Client: The target is a polymerase nucleotidyl transferase domain-containing protein from Streptomyces.

Its sequence: MSDLMSVSFGPMPLLTDALAGLEGVHRAYICGSWAARYNGEPGPPPADVDVLAVGDPDADALFDLAEEASRRLRRVVNVHRVSAEGWEARTDDPFLTSVRERPLVQLNLDLEAQ

The starting minibinder: MLDREFEVALILFRDIYDNGGYDPSSFKELYEEFKDLMKEYEEAAREPPDEKSKKQIKKALFYIRQFRWLYDRILLALEKKEQKQ

Co-folded model of the target and the binder:
Amino acid sequence: MSDLMSVSFGPMPLLTDALAGLEGVHRAYICGSWAARYNGEPGPPPADVDVLAVGDPDADALFDLAEEASRRLRRVVNVHRVSAEGWEARTDDPFLTSVRERPLVQLNLDLEAQ
Amino acid sequence: MLDREFEVALILFRDIYDNGGYDPSSFKELYEEFKDLMKEYEEAAREPPDEKSKKQIKKALFYIRQFRWLYDRILLALEKKEQKQ
């Protein structure tokens, strides 16, 4: 891995483990500026880590996850919930299309038992 | 003491969006109704009156950030739809 990517990889294992342990999360991605840097788009280092959680997780559990992750990563972690049904209907929803047109880095939740 | 109406309104607002049938102009109107209240929570977060309120304020801000993200994305999507027509 390049030196540029070594600083950016810290969020993936932590968020993967946390989200894999949370009921109701079917898919998850890192999005926003972190994902853009990971995919090689130039720009400043990401200040925040933006997570897209597809599913119906408990809102309090999601808040607790985001708070714990923020402490561990020393960056603000924002988590945005999108319903699984809405995510799967992607051709009819211009909002979800605009999300999909930007870089997404999928977190592999299936490596851990669900 | 936190405003229970605000917390309930944010939860309902998110649920309305997730169900996919919401008219964009009504969504904007709902945002404008909550804008001053959202500012109140942001100001309160700087000096919370007690530890119980501190947690409630942090949770409200978590929902406010989700709402702002959704609102911004809905506006971008509507702009793209108009350009395609």
């Amino acid at each position: 891995m390049s030196d540029l990517m070594s600083v950016s990889f810290g969020p993936m294992p932590l968020l993967t483990d946390a989200l894999a342990g949370l009921e109701g999360v079917h898919r998850a991605y890192i999005c926003g500026s972190w994902a853009a840097r990971y995919n090689g788009e130039p720009g400043p280092p990401p200040a925040d880590v933006d997570v897209l959680a597809v599913g119906d997780p408990d809102a309090d559990a999601l808040f607790d996850l985001a708070e714990e992750a923020s402490r561990r990563l020393r960056r603000v972690v924002n988590v945005h919930r999108v319903s699984a049904e809405g995510w799967e209907a992607r051709t009819d929803d211009p909002f979800l299309t605009s999300v999909r047109e930007r870089p997404l880095v999928q977190l592999n939740l299936d490596l851990e038992a669900q | 003491m936190l405003d229970r109406e605000f917390e309930v309104a944010l939860i309902l607002f998110r649920d309305i969006y997730d169900n996919g049938g919401y008219d964009p102009s009504s969504f904007k109107e709902l945002y404008e109704e909550f804008k001053d209240l959202m500012k109140e929570y942001e100001e309160a977060a700087r000096e919370p009156p007690d530890e119980k309120s501190k947690k409630q304020i942090k949770k409200a801000l978590f929902y406010i950030r989700q709402f702002r993200w959704l609102y911004d994305r809905i506006l971008l999507a509507l702009e793209k739809k108009e350009q395609k027509q």

Consultant: Every structure and binding outcome here is computed, not measured.

Client: What do Lys55→Arg, Leu70→Pro and Ile74→Met do in the binder's third helix?

Consultant: Predicted affinity is about the same, so the starting design remains the baseline. Neither version docks convincingly, leaving no contacts to compare.

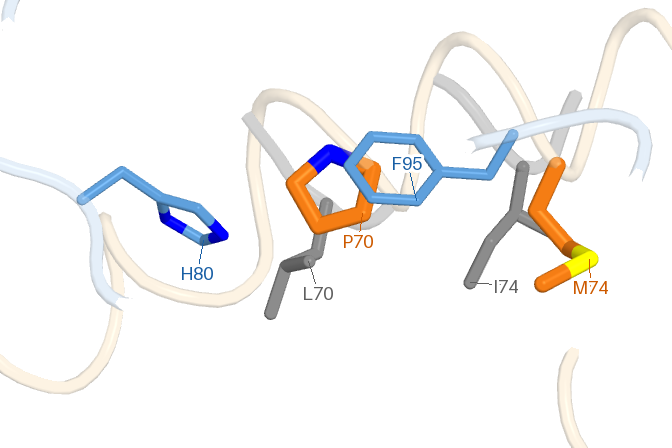
Leu70→Pro and Ile74→Met, with old side chains gray, new ones orange, and target His80 and Phe95 blue. The close-ups each come from a single predicted structure, whose polar contacts are dashed; some don't hold up in repeat predictions, and the text doesn't count them.

Client: What about Arg14→Asn with Arg65→Gln?

Consultant: Predicted affinity is lower, and both edits are dropped. Two positive charges go, but without a reliable pose the cause is unclear.

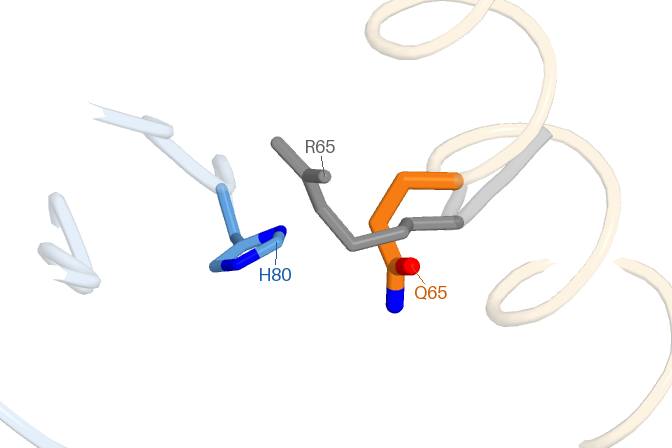
Arg65→Gln near target His80, with the old binder laid onto the new pose.

Client: And Arg68→His with Trp69→Phe?

Consultant: This variant has higher predicted affinity and becomes the baseline. A defined pose emerges, with binder Phe69 against the target's His80 and Phe95, while binder His68 makes no lasting contact. The smaller ring may fit better there, though neither edit is tested alone.

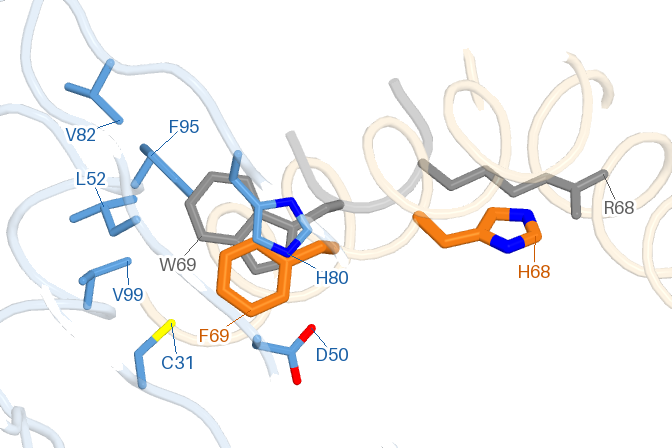
Trp69→Phe and Arg68→His, with target residues including His80 and Phe95.

Client: How do Arg14→Gln, Phe62→Trp and Lys80→Tyr fare?

Consultant: Predicted affinity is far lower, and the baseline stands. In it, binder Phe62 rests on the target's Leu62, Phe63 and Ala66, and binder Lys80 pairs with target Glu101. Arg14, in the binder's first helix, hydrogen-bonds to the backbone of target Arg81 despite their like charges. The variant has no dependable pose; bulky tryptophan may crowd the hydrophobic patch, but any of the edits could contribute.

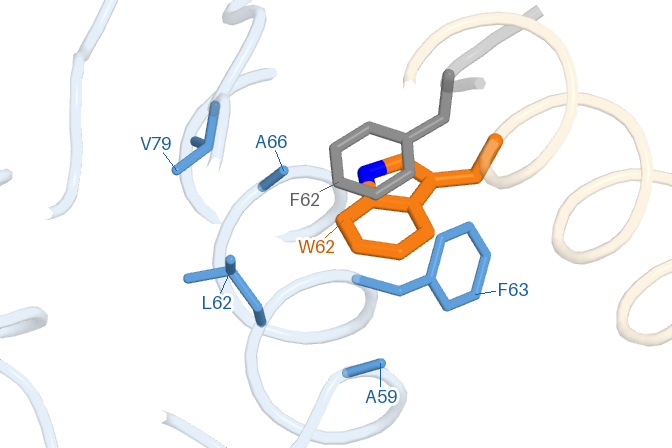
Phe62→Trp beside target Leu62, Phe63 and Ala66.

Client: What happens with Lys55→Arg, Gln66→Ser and Leu76→Glu?

Consultant: They give higher predicted affinity, and all three join the baseline. Arg55 keeps the lysine's contact with target Phe63 and adds a salt bridge to target Asp64. Ser66 trades packing against target Val79 for a hydrogen bond to target His80. Glu76 grazes target Ser98, where leucine had no steady partner. The salt bridge and hydrogen bond plausibly explain the gain.

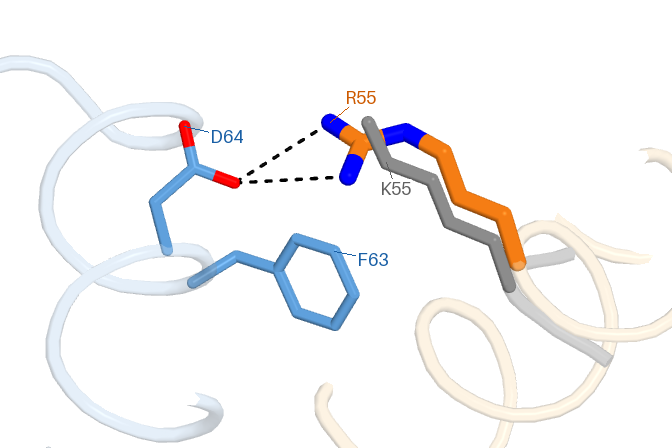
Lys55→Arg with target Phe63 and Asp64.

Client: Suppose the edits are Arg14→Gln, Phe69→Leu and Lys80→Met?

Consultant: Predicted affinity is much lower, so none is kept. Binder Arg14 has no steady contact in this baseline, but Phe69 lies against the target's Cys31, Asp50 and His80, and binder Lys80 pairs with target Glu101. Docking becomes uncertain, perhaps because leucine cannot replace a flat aromatic face.

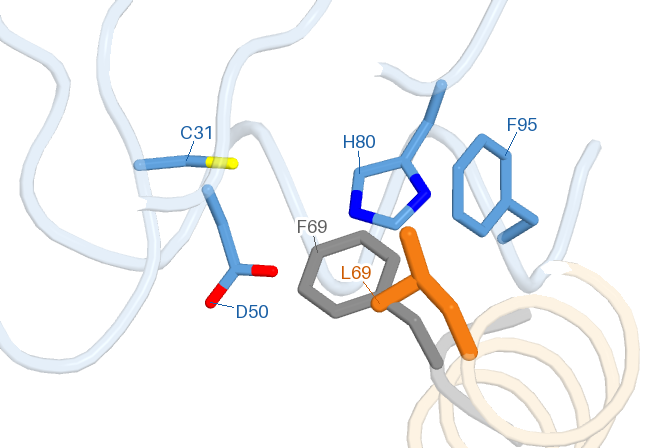
Phe69→Leu laid onto the earlier pose, with target Cys31, Asp50, His80 and Phe95.

Client: What of Tyr17→Phe with Leu70→Pro?

Consultant: The pair is set aside with far lower predicted affinity. Binder Tyr17 has no stable contact at this stage, whereas Leu70 leans on target Phe95. The variant loses its clear pose, and proline within a helix is the likelier cause.

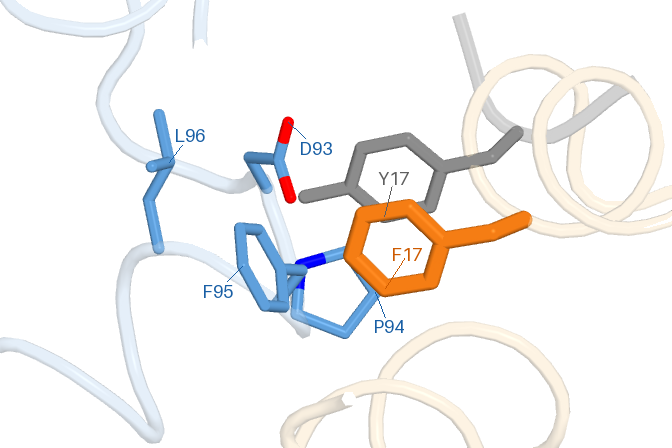
Tyr17→Phe laid onto the earlier pose, with target Pro94 and Phe95.

Client: And Leu70→Pro alone?

Consultant: Again predicted affinity is far lower, so proline suffices, and the baseline holds. Proline removes the leucine that meets target Phe95 and lacks the backbone hydrogen a helix needs, which probably explains the unsettled docking. The first variant carried it too, but had no reliable pose to lose.

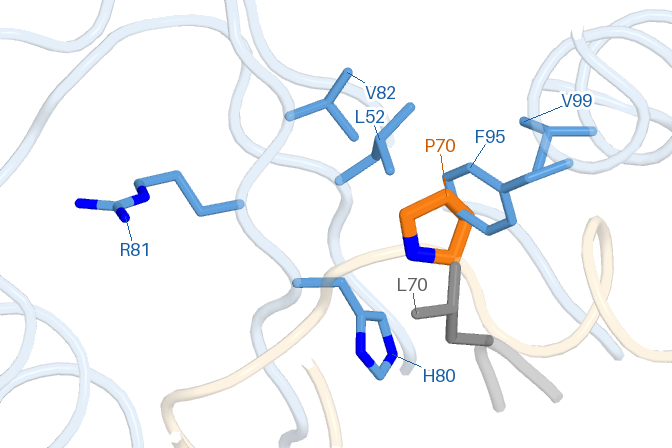
Leu70→Pro laid onto the earlier pose, with target residues including His80 and Phe95.

Client: Where do Arg55→Thr and Lys80→Ser lead?

Consultant: To much lower predicted affinity, and both are discarded. These short, neutral side chains cannot form the baseline's salt bridges to target Asp64 and Glu101, and threonine probably covers less of target Phe63. No convincing pose remains.

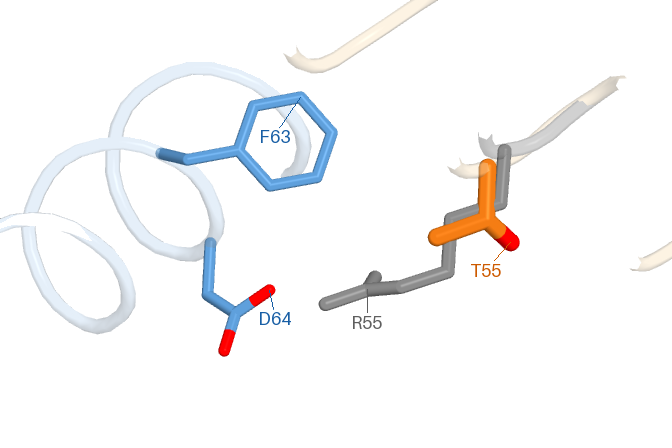
Arg55→Thr laid onto the earlier pose, with target Phe63 and Asp64.

Client: What does Lys80→Asn do by itself?

Consultant: Predicted affinity is essentially unchanged, and the baseline keeps lysine. Asparagine only brushes target Glu101, so that salt bridge looks dispensable. This shifts suspicion for the earlier losses toward binder positions 55, 62 and 69, although those variants put different residues at 80.

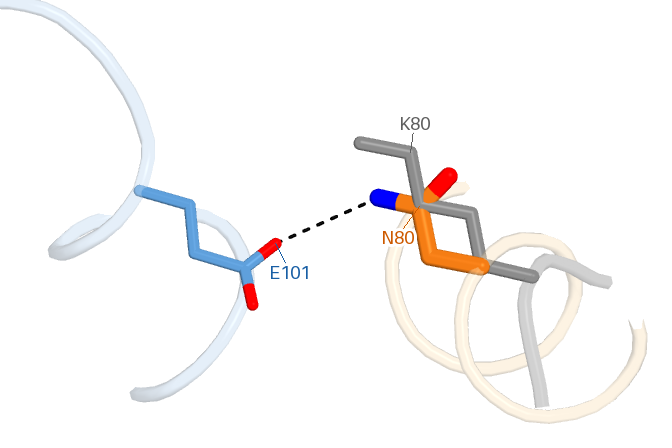
Lys80→Asn beside target Glu101.

Client: How about Tyr63→Phe, Arg73→Glu and Glu76→Ser?

Consultant: Predicted affinity comes out far lower, so the baseline stays. Binder Tyr63 and Glu76 only skim the target, but Arg73 lies against target Phe95 and Ser98, with a backbone hydrogen bond to the latter. Reversing its charge may be what unsettles the pose, though that edit is not isolated.

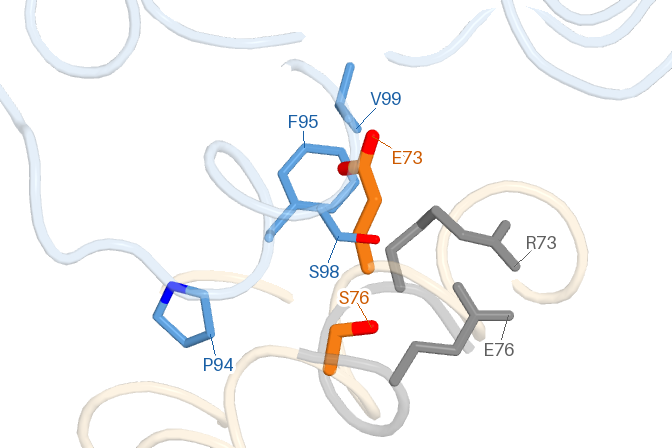
Arg73→Glu and Glu76→Ser laid onto the earlier pose, with target Phe95 and Ser98.

Client: And Arg14→Asp, Lys59→His and Ala77→Gln?

Consultant: This variant is dropped for far lower predicted affinity. In the baseline, binder Lys59 pairs with target Asp60 and lies along target Phe63, while binder Ala77 meets target Pro94. Losing positive charge near an acidic patch, or putting a long polar group against the proline, could explain why it no longer docks clearly.

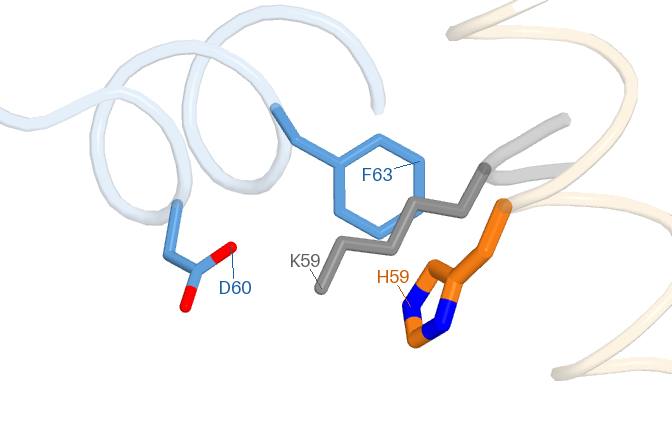
Lys59→His laid onto the earlier pose, with target Asp60 and Phe63.

Client: What comes of Leu70→Ile, Glu76→Gly and Ala77→Val?

Consultant: Predicted affinity is higher, making this the baseline. Ile70 keeps the contact with target Phe95, and Val77 reaches target Ser98 as well as Pro94. Binder Ile74 now meets that proline too. Gly76 has no steady contact, and binder Arg73 loses its backbone hydrogen bond, so fuller hydrophobic packing seems to outweigh the losses.

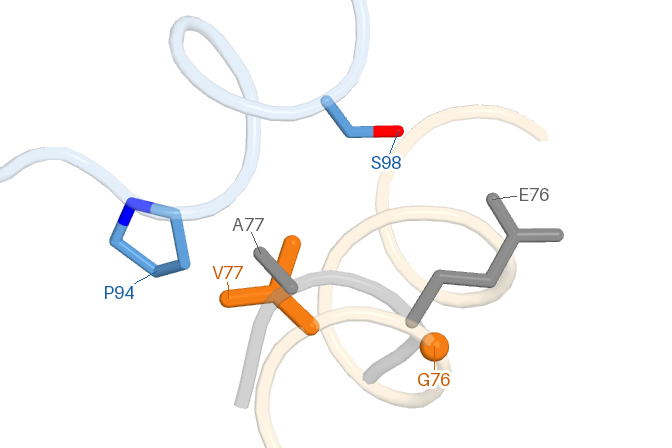
Ala77→Val and Glu76→Gly with target Pro94 and Ser98.

Client: What about Lys58→Arg?

Consultant: Predicted affinity stays about level, and lysine is retained. Either side chain lies against target Phe63 and Glu67 and forms a salt bridge with the glutamate, so both appear to do the same job.

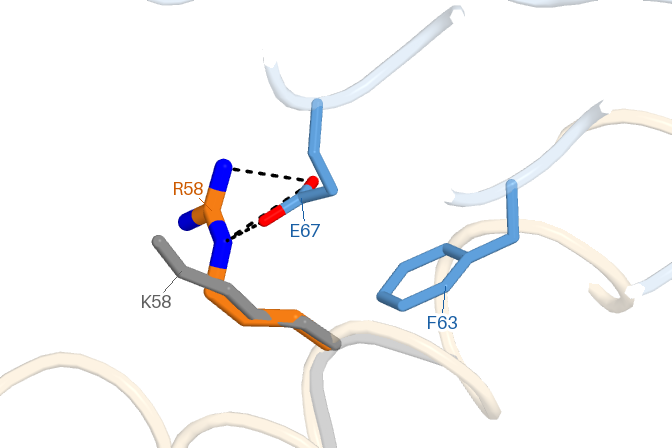
Lys58→Arg with target Phe63 and Glu67.

Client: How do Tyr17→Phe, Leu61→Asn and Arg73→Leu fare?

Consultant: Predicted affinity is far lower, and none carries forward. In this baseline, binder Tyr17 touches target Ala59 and Arg81 and hydrogen-bonds to the backbone of target Val79. Phenylalanine, lacking the hydroxyl, keeps only the Arg81 contact. Leu73 retains the arginine's partners, and position 61 has no steady target contact either way, though asparagine might weaken the helix. Elsewhere, binder Arg14 and Lys58 lose packing contacts, while binder Pro24 and Arg65 gain contacts. The lost hydrogen bond is one plausible cause among several.

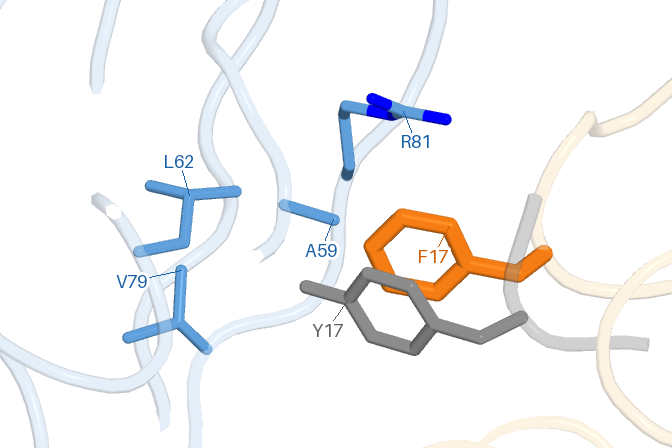
Tyr17→Phe with target Ala59, Leu62, Val79 and Arg81.

Client: And Gly76→Glu?

Consultant: Restoring glutamate gives higher predicted affinity and a new baseline. It only grazes target Ser98, and binder Arg73 stops packing against that serine, so the contacts do not explain the gain. Glutamate may simply support the helix better than flexible glycine. If so, the earlier gain probably came from Ile70, Val77 or both.

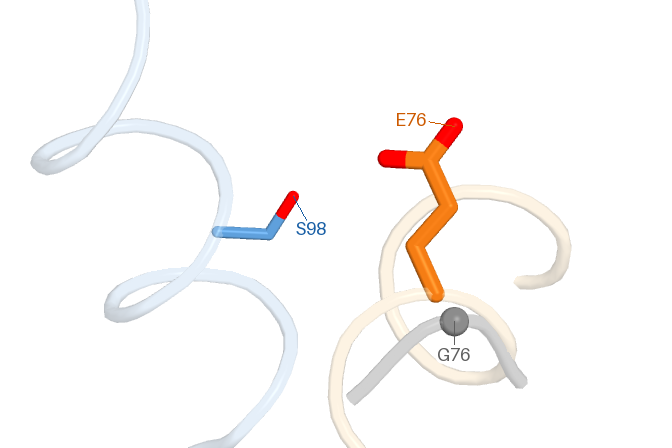
Gly76→Glu near target Ser98.

Client: What do Pro48→Ala and Ile70→Pro do?

Consultant: Predicted affinity is much lower, and the baseline is kept. Binder Pro48 sits in a loop with no steady target contact, while Ile70 rests on target Phe95. The pose becomes unreliable, consistent with proline again disrupting the helix.

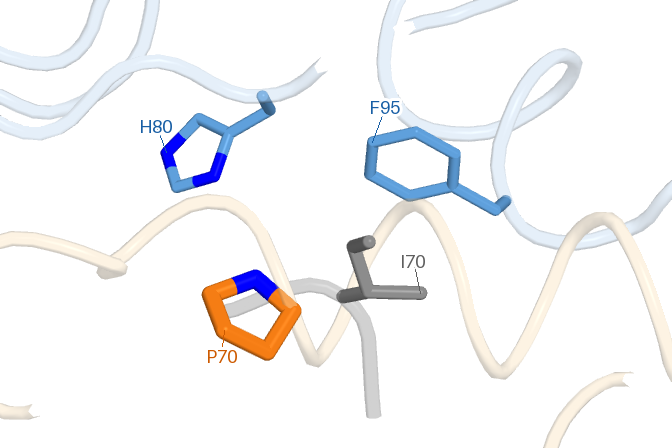
Ile70→Pro laid onto the earlier pose, with target His80 and Phe95.

Client: Which design is best overall?

Consultant: The baseline with Glu76 restored, which has far higher predicted affinity than the start and a confidently modelled interface. It carries Lys55→Arg, Gln66→Ser, Arg68→His, Trp69→Phe, Leu70→Ile, Leu76→Glu and Ala77→Val.

Its sequence: MLDREFEVALILFRDIYDNGGYDPSSFKELYEEFKDLMKEYEEAAREPPDEKSKRQIKKALFYIRSFHFIYDRILEVLEKKEQKQ

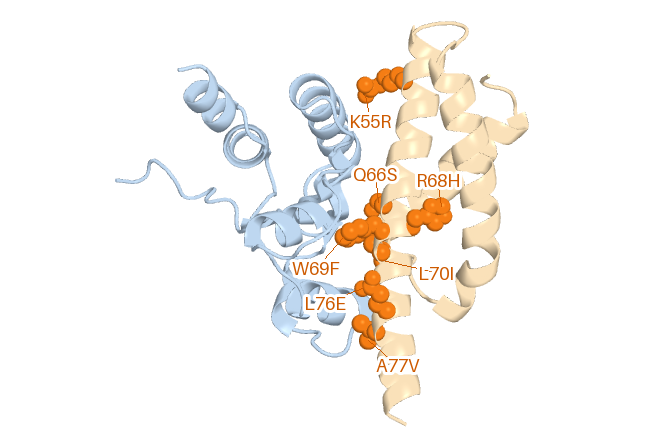
The final complex, with the target pale blue, the binder pale orange and side chains that differ from the start as orange spheres.

Client: So what does this target want from a binder?

Consultant: The predictions favor an unbroken third helix carrying most of the interface. Long, positive side chains at binder positions 55, 58 and 59 pair with target Asp64, Glu67 and Asp60 respectively, while surrounding target Phe63. Phenylalanine at binder 62 covers the neighboring hydrophobic patch, and a small hydrogen-bonding residue at 66 and phenylalanine at 69 engage target His80. Branched hydrophobic residues at binder 70, 74 and 77, along with Arg73, cover target Pro94 and Phe95. From the first helix, Tyr17 bonds to the target's backbone, while Arg14 and Asp18 pair with target Asp60 and Arg81.

The predictions tolerate arginine at binder 58 and asparagine at 80, but disfavor proline at 70 and prefer glutamate to glycine at 76. Less certainly, because those edits come in groups, they argue against removing positive charge at 55, 59 or 73, replacing the phenylalanines at 62 and 69, or losing the hydroxyl at 17.